The starting design is an antibody Fv modelled against thioredoxin, a small redox protein. The structures and binding effects described here are computed predictions, so experiments might show something different.

Target sequence: MSEDITSVDDQSFNSEVISCKGFVLVDFWAEWCRPCKSLMPYIEQLARDKKGKVKVCKFNVDGETDVPSKYGIQSIPTLIIFQDGKEIARKVGIINDLSSWVNNKIS

Starting design: VH: QVELVQSGAEVKKPGESLKISCKGSGYNFTILTIGWVRQAPGKGLEWMGIIKIMYSFIRYSPSFQGQVTISADKSISTAYLQWSSLKASDTAMYYCATNVGKHSGLFYWGQGTLVTVSS VL: DIALTQPASVSGSPGQSITISCTGTSSLMGDDGTISWYQQHPGKAPKLMIYDVSNRPSGVSNRFSGSKSGNTASLTISGLQAEDEADYYCSSYIKSEMITVFGGGTKLTVL

Co-folded model of the target and the binder:
Amino acid sequence: MSEDITSVDDQSFNSEVISCKGFVLVDFWAEWCRPCKSLMPYIEQLARDKKGKVKVCKFNVDGETDVPSKYGIQSIPTLIIFQDGKEIARKVGIINDLSSWVNNKIS
Amino acid sequence: QVELVQSGAEVKKPGESLKISCKGSGYNFTILTIGWVRQAPGKGLEWMGIIKIMYSFIRYSPSFQGQVTISADKSISTAYLQWSSLKASDTAMYYCATNVGKHSGLFYWGQGTLVTVSS
Amino acid sequence: DIALTQPASVSGSPGQSITISCTGTSSLMGDDGTISWYQQHPGKAPKLMIYDVSNRPSGVSNRFSGSKSGNTASLTISGLQAEDEADYYCSSYIKSEMITVFGGGTKLTVL
Repeated sequence: MSEDITSVDDQSFNSEVISCKGFVLVDFWAEWCRPCKSLMPYIEQLARDKKGKVKVCKFNVDGETDVPSKYGIQSIPTLIIFQDGKEIARKVGIINDLSSWVNNKIS
Repeated sequence: QVELVQSGAEVKKPGESLKISCKGSGYNFTILTIGWVRQAPGKGLEWMGIIKIMYSFIRYSPSFQGQVTISADKSISTAYLQWSSLKASDTAMYYCATNVGKHSGLFYWGQGTLVTVSS
Repeated sequence: DIALTQPASVSGSPGQSITISCTGTSSLMGDDGTISWYQQHPGKAPKLMIYDVSNRPSGVSNRFSGSKSGNTASLTISGLQAEDEADYYCSSYIKSEMITVFGGGTKLTVL
């Protein structure tokens, strides 16, 4: 379930992600994106494992164009890690070891 | 405001290939969902499919799956509809159209491309 | 087949109100389906008149209104004018399937 994941959209992105101090991981996805849906259980596990250390958000790109355009999202899934409102890393497409990638970027 | 300009009318024979175009301007082309709509002479509108440009995601009408190819070239803000082998029954007006934001309505329409297929 | 059914033709006199119906299955007309209406004059591309059941795009007269009840959507045109004579199509966008279905169209004649 998504109890540890915050859903964000064009209206809430600044308050939930940019204005958030610390680390935020944003998962850009859509219902029609099969690889995105295959990735979601791993995002949910990461959110549980990193509770209190990394805020995990998901952004449904279907019908939301401002944030995806601003950050140059050209394919999904795309993961972006923000630190204090600034992008520090991104990963596009299939991600084989999400936990290792996140751990390397937040250390 | 979006402007969609389609390629000119085509007169073809059965068995020939064809690729028609829909060029967008006045808007960020990459955030559009471009749809293709067919209208046979004297008949109604038929939805053929869409392409979500930003993600290169294509959804066909079940009636047209395997009959046509939808594609786009982001670098020149152009969507395409393509046949590998035309039939006389492909004679129709073809429109491209797009929505705005989250709304499903087709707010902007191209002028149409008339395709005539006859021997 | 998934189909939206419209009357083939309707007519009215200038100044009258008329309603064009659009009926489909629950998948087309329920919560998953989003209804739009298009006007098409001869030789012209269609023009969006109503989206999301009842909303008018900028520049569309408030004489045009849309509604839905059960499995039937309705386009109502009040104060009929000669320029309203055209073909009218309903459509439904099925969110879960990401497909659009058009109705067969209705020819409106203003007598």

Binder residues carry H: for the heavy chain or L: for the light chain, and target residues have no prefix. Numbering runs sequentially along each chain.

CDR-H2 supplies much of the interface. H:K52, H:Y55 and H:F57 gather around the target's W32, joined by L:M98 from CDR-L3. H:M54 rests against I73, and H:I31 against T65. Salt bridges link H:K52 to D62 and H:K102 to E64. This is the first working design.

## H:Y55F

Does the H:Y55F variant bind more tightly or more loosely than the starting design? Neither; it is predicted to bind about as well.

In CDR-H2, tyrosine lies against the target loop residues W32, V61, S75 and I76. Phenylalanine keeps these and adds I73 and Q74, with no clear benefit. The hydroxyl therefore seems dispensable. The working design keeps tyrosine.

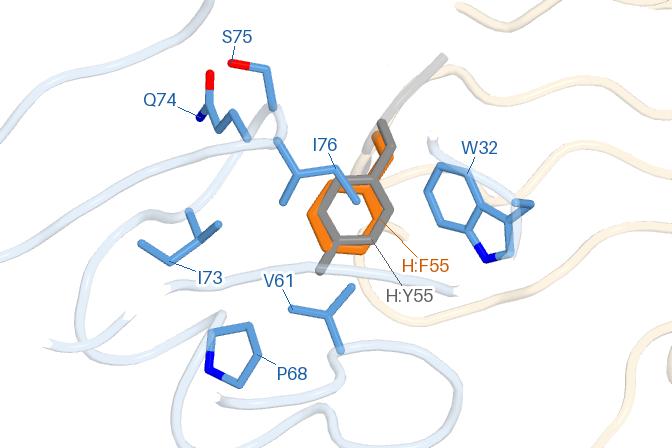
H:Y55F beside W32, V61 and I73 to I76, with the old side chain gray, the new one orange and target residues blue. Here and below, any dashes link polar atoms that lie close in one sampled model; the text counts only contacts that most of the models share.

## H:M54R/H:F57Y

What would you expect from H:M54R/H:F57Y? Expect stronger binding, probably.

Where methionine touched I73, arginine meets the helical residue P68 and hydrogen-bonds to S69, a polar contact that methionine is poorly equipped to make. The ring at H:57 stays on W32, while H:Y55 loses contact with S75 and I76. The new hydrogen bond may help, but this variant cannot separate the mutations. Both are carried forward.

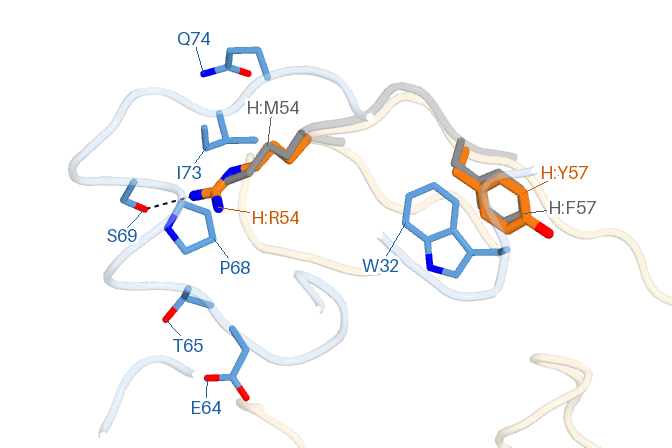
H:M54R/H:F57Y with the target's W32, P68, S69 and I73.

## H:R54K/H:Y55P

Is H:R54K/H:Y55P a help, a hindrance or neither? A major hindrance to predicted binding.

Arginine had engaged P68 and S69, and tyrosine W32, V61, I73 and Q74. The variant cannot be placed reliably on the target, so its contacts are unknown. Proline removes a broad ring and restricts the backbone, while lysine offers fewer hydrogen-bonding options. Either could contribute, and neither is kept.

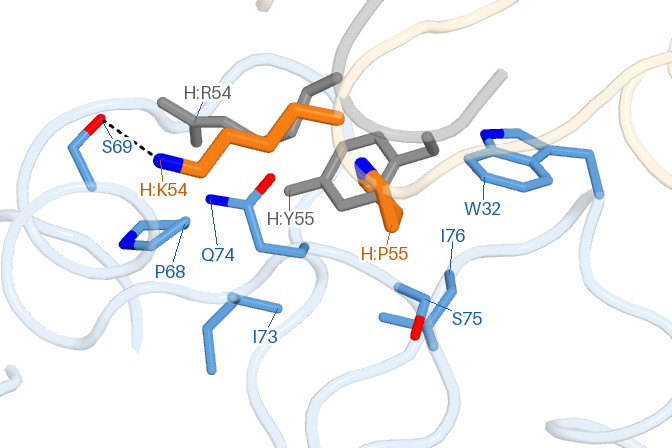
H:R54K/H:Y55P with the target's W32, P68, S69 and I73 to I76.

## H:S104Y

Does H:S104Y tighten or loosen binding? Neither; the computed binding is about the same.

This CDR-H3 serine has no consistent contact with the target, and the much larger tyrosine only grazes D62. The position appears to lie at the rim, where added bulk finds little to rest on. Serine stays.

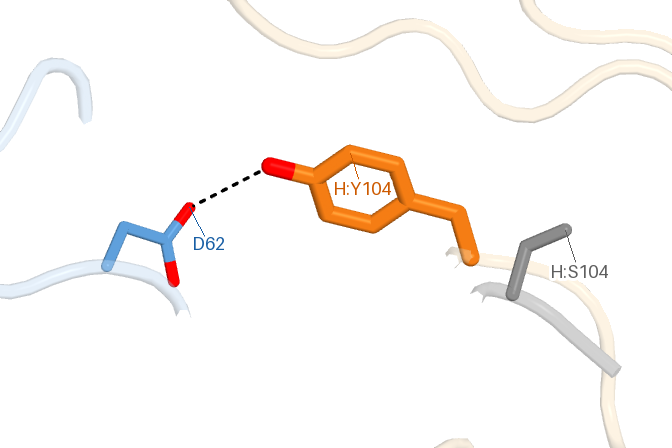
H:S104Y with the target's D62.

## H:K102H

What should happen with H:K102H? Expect weaker binding, most likely.

The CDR-H3 lysine lies along G63 and E64 and forms a salt bridge with E64. Histidine retains only the G63 contact. Shorter and mostly uncharged at neutral pH, it is probably a poorer partner for this acidic loop. The working design keeps lysine.

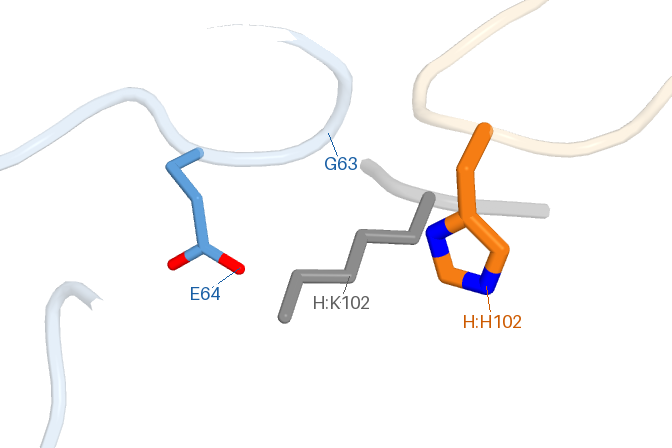
H:K102H with the target's G63 and E64.

## H:Y55L

What is your verdict on H:Y55L: help, hindrance or neither? A severe hindrance, by prediction.

Tyrosine spans W32, V61, I73 and Q74, whereas leucine yields no dependable bound structure. Since phenylalanine is tolerated here, hydrophobicity alone seems insufficient. The site probably needs the reach and flat face of an aromatic ring. Tyrosine remains.

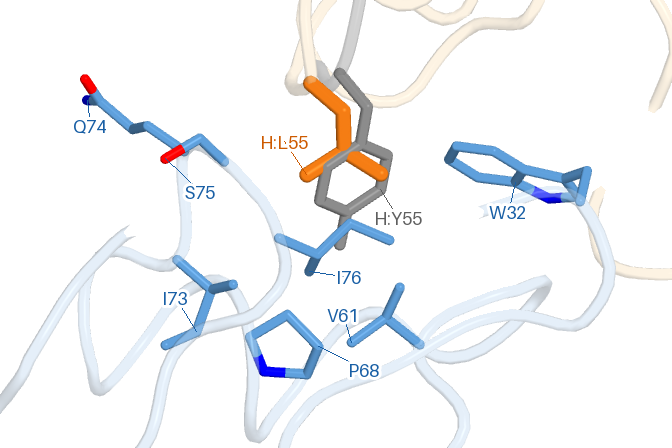
H:Y55L with the target's W32, V61 and I73 to I76.

## H:R54F/H:Y55T

Would H:R54F/H:Y55T hold the target more tightly or more loosely than the working design? Far more loosely, as modelled.

Phenylalanine cannot reproduce arginine's hydrogen bond to S69, and threonine is likely too small to cover tyrosine's patch around W32 and V61. The binding arrangement is too uncertain to read new contacts. The result fits a need for a ring at H:55, though both mutations may matter. The pair is dropped.

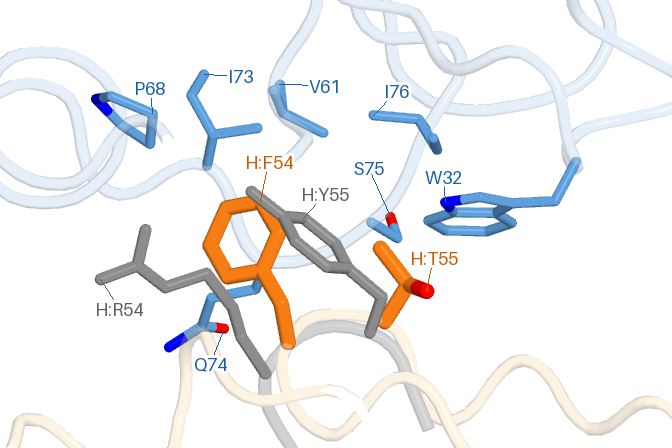
H:R54F/H:Y55T with the target's W32, V61, P68 and I73.

## H:R54K

What would you expect from H:R54K alone? Expect binding to weaken.

Arginine touches P68 and hydrogen-bonds to S69; with lysine, no trustworthy placement emerges. Both are positive, so arginine's longer reach and flat guanidinium group seem to matter beyond charge. The loss is smaller than with H:R54K/H:Y55P, suggesting that proline does additional harm there. Arginine stays.

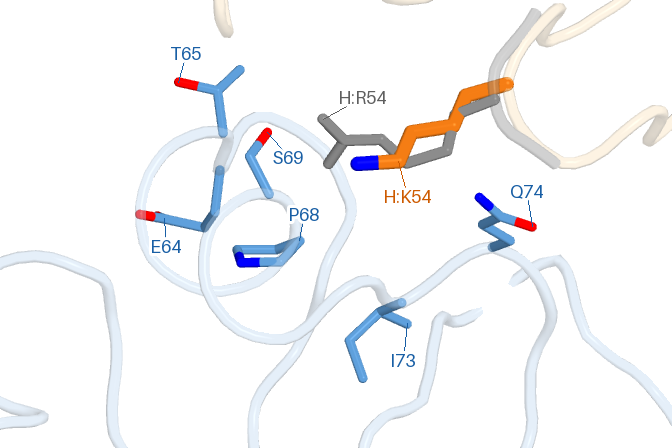
H:R54K with the target's P68, S69 and I73.

## H:I31D

Does H:I31D help, hinder or do neither? It is predicted to help.

In CDR-H1, aspartate rests on the helical residue T65, as isoleucine did. Meanwhile, H:R54 trades its hydrogen bond with S69 for one with the backbone of I73. A small polar side chain may suit the threonine better, or it may act indirectly through the arginine. H:I31D joins the working design.

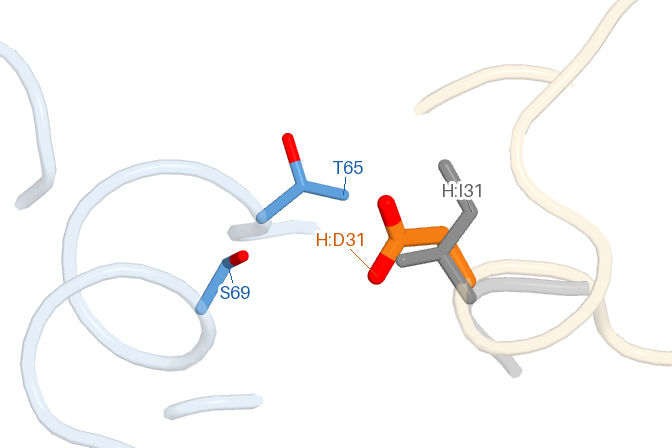
H:I31D with the target's T65 and S69.

## H:Y57F

Is binding tighter or looser with H:Y57F? Neither; it is modelled as roughly equal.

Both rings lie against W32, so this hydroxyl also appears to add little. That points to H:M54R as the likelier source of the earlier paired gain, although H:31 has changed since then. Tyrosine is retained.

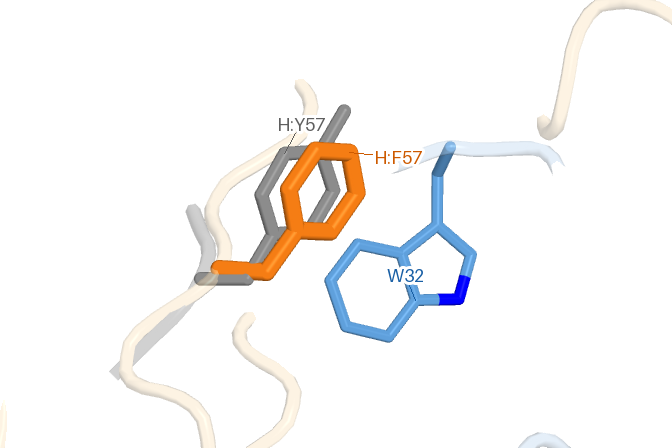
H:Y57F with the target's W32.

## H:K52F/H:Y57M

What would H:K52F/H:Y57M do against this target? Weaker binding is expected.

Both CDR-H2 positions still touch W32, but phenylalanine cannot keep lysine's salt bridge to D62. That loss is a plausible cause, though exchanging the H:57 ring for a flexible methionine may also cost something. Neither mutation is carried forward.

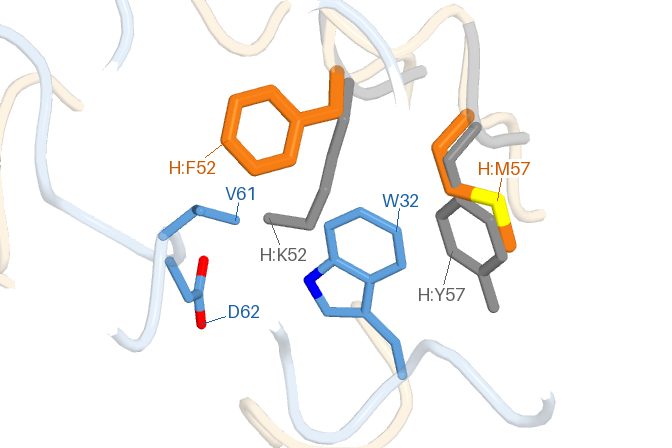
H:K52F/H:Y57M with the target's W32, V61 and D62.

## L:M98A

How would you judge L:M98A: help, hindrance or neither? A help, according to the prediction.

Alanine in CDR-L3 still reaches W32 despite being much shorter than methionine. Elsewhere, H:K102 loses its close packing against E64 but keeps the salt bridge. These contacts do not explain the gain; perhaps a methyl group fits beside W32 without the cost of ordering a flexible chain. L:M98A enters the working design.

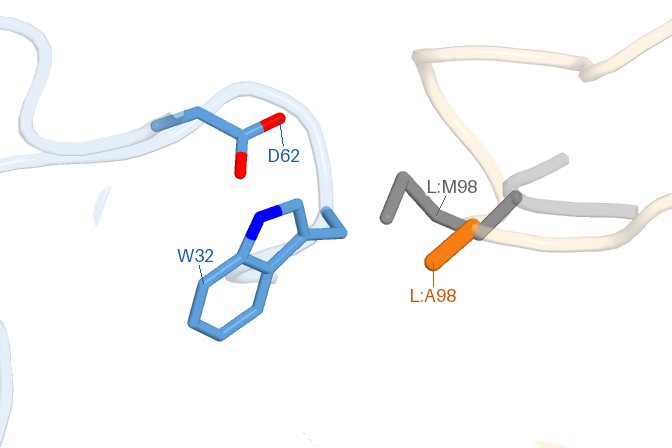
L:M98A with the target's W32 and D62.

## L:S96G

Does the L:S96G variant bind more tightly or more loosely? Neither; predicted binding is essentially level.

Serine and glycine alike only brush E31, W32 and K37. This CDR-L3 side chain seems to contribute little, and glycine's extra backbone freedom brings no evident advantage. Serine stays.

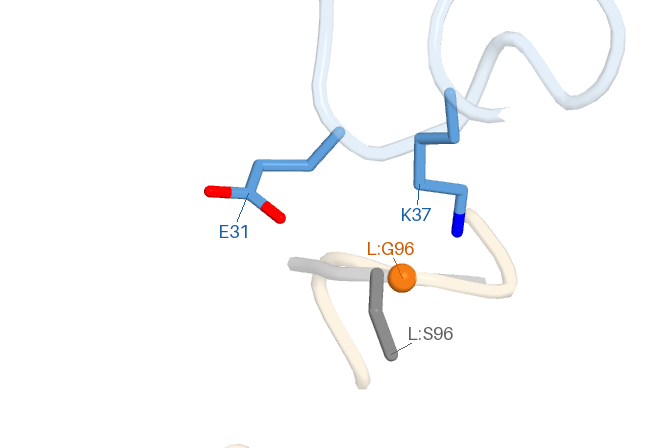
L:S96G with the target's E31 and K37.

## H:D31I

What would you expect if H:D31I were applied now? Expect weaker binding, probably.

Isoleucine keeps the contact with T65, while H:R54 goes from packing against S69 to hydrogen-bonding with it. The preference for aspartate thus holds with L:A98 present, and gaining a hydrogen bond does not by itself improve a design. Aspartate is kept.

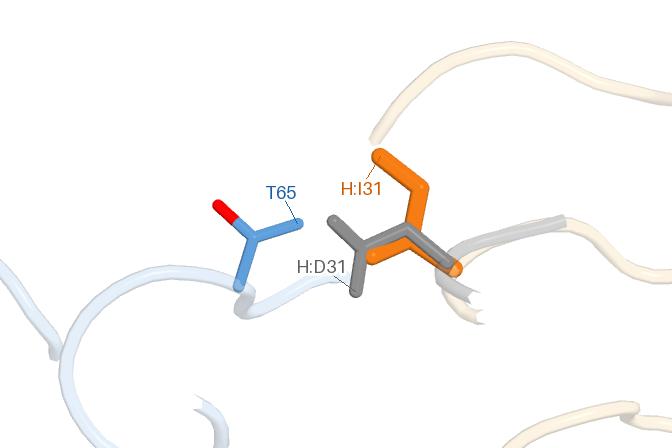
H:D31I with the target's T65.

## H:D31P/L:Y93F

Is H:D31P/L:Y93F a help, a hindrance or neither? A hindrance to computed binding.

Proline still meets T65, but phenylalanine in CDR-L3 loses tyrosine's faint contact with D62. H:R54 again swaps packing for a hydrogen bond at S69, H:K102 settles back against E64, and H:R59 comes close to the target's R34. Repulsion between those last two positive charges could contribute, as could losing the aspartate, but the mutations' effects are not separated. Both are set aside.

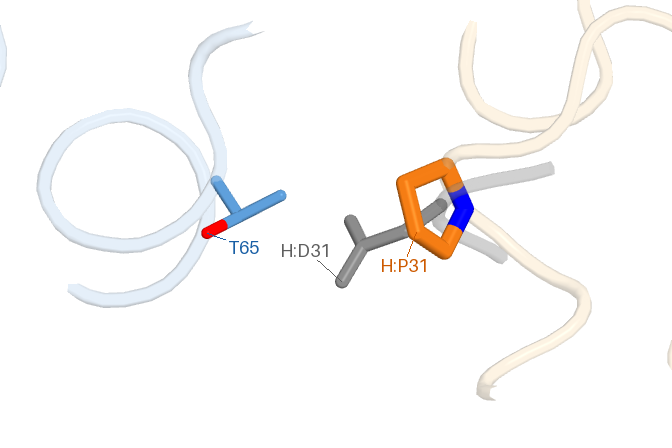
H:D31P with the target's T65.

## H:R54M/H:Y57W

Does H:R54M/H:Y57W bind more tightly or more loosely than the working design? More loosely, in the prediction.

Arginine lies across P68, S69 and I73, whereas methionine leaves I73 and picks up T65. Tryptophan maintains the W32 contact, and H:D31 gains a hydrogen bond to T65. The loss fits a preference for arginine at H:54, though the bulkier ring at H:57 may share responsibility. The working design is unchanged.

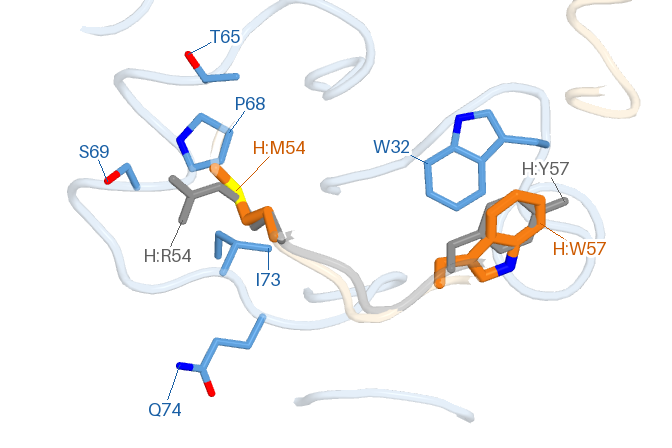
H:R54M/H:Y57W with the target's W32, T65, P68, S69 and I73.

## What this target wants

The best design overall carries H:I31D/H:M54R/H:F57Y/L:M98A. It is predicted to bind far better than the start, with a confidently modelled interface.

Final design: VH: QVELVQSGAEVKKPGESLKISCKGSGYNFTDLTIGWVRQAPGKGLEWMGIIKIRYSYIRYSPSFQGQVTISADKSISTAYLQWSSLKASDTAMYYCATNVGKHSGLFYWGQGTLVTVSS VL: DIALTQPASVSGSPGQSITISCTGTSSLMGDDGTISWYQQHPGKAPKLMIYDVSNRPSGVSNRFSGSKSGNTASLTISGLQAEDEADYYCSSYIKSEAITVFGGGTKLTVL

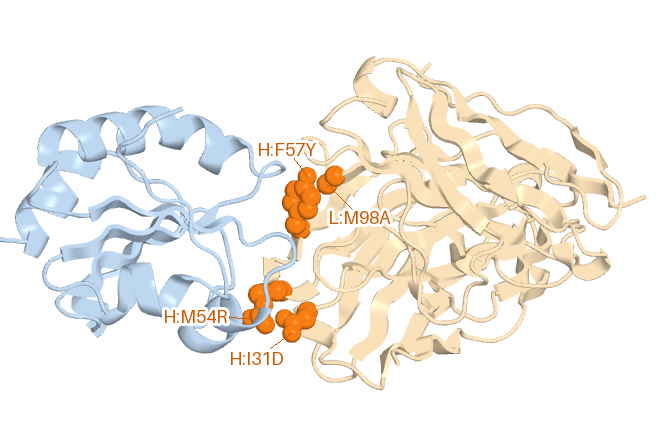
The whole final complex, with the target pale blue, the binder pale orange and side chains that differ from the start as orange spheres.

The predictions favor an interface built around W32 and carried largely by CDR-H2. H:55 calls for an aromatic ring, tyrosine or phenylalanine, to cover W32, V61 and I73 to I76. Either ring also serves at H:57, while alanine is preferred to methionine at L:98. Arginine is favored at H:54, across P68, S69 and I73, and aspartate at H:31, beside T65.

Around this core, the predictions favor complementary charges: H:K52 with D62 and H:K102 with E64. L:E97 also pairs with R34 in the final model, although no variant tests it. The mutations tried at the rim positions H:104 and L:96 make little difference. For predicted binding, avoid removing the ring at H:55, treating lysine as a substitute for arginine at H:54, or giving up the salt bridges to the target's acidic loop.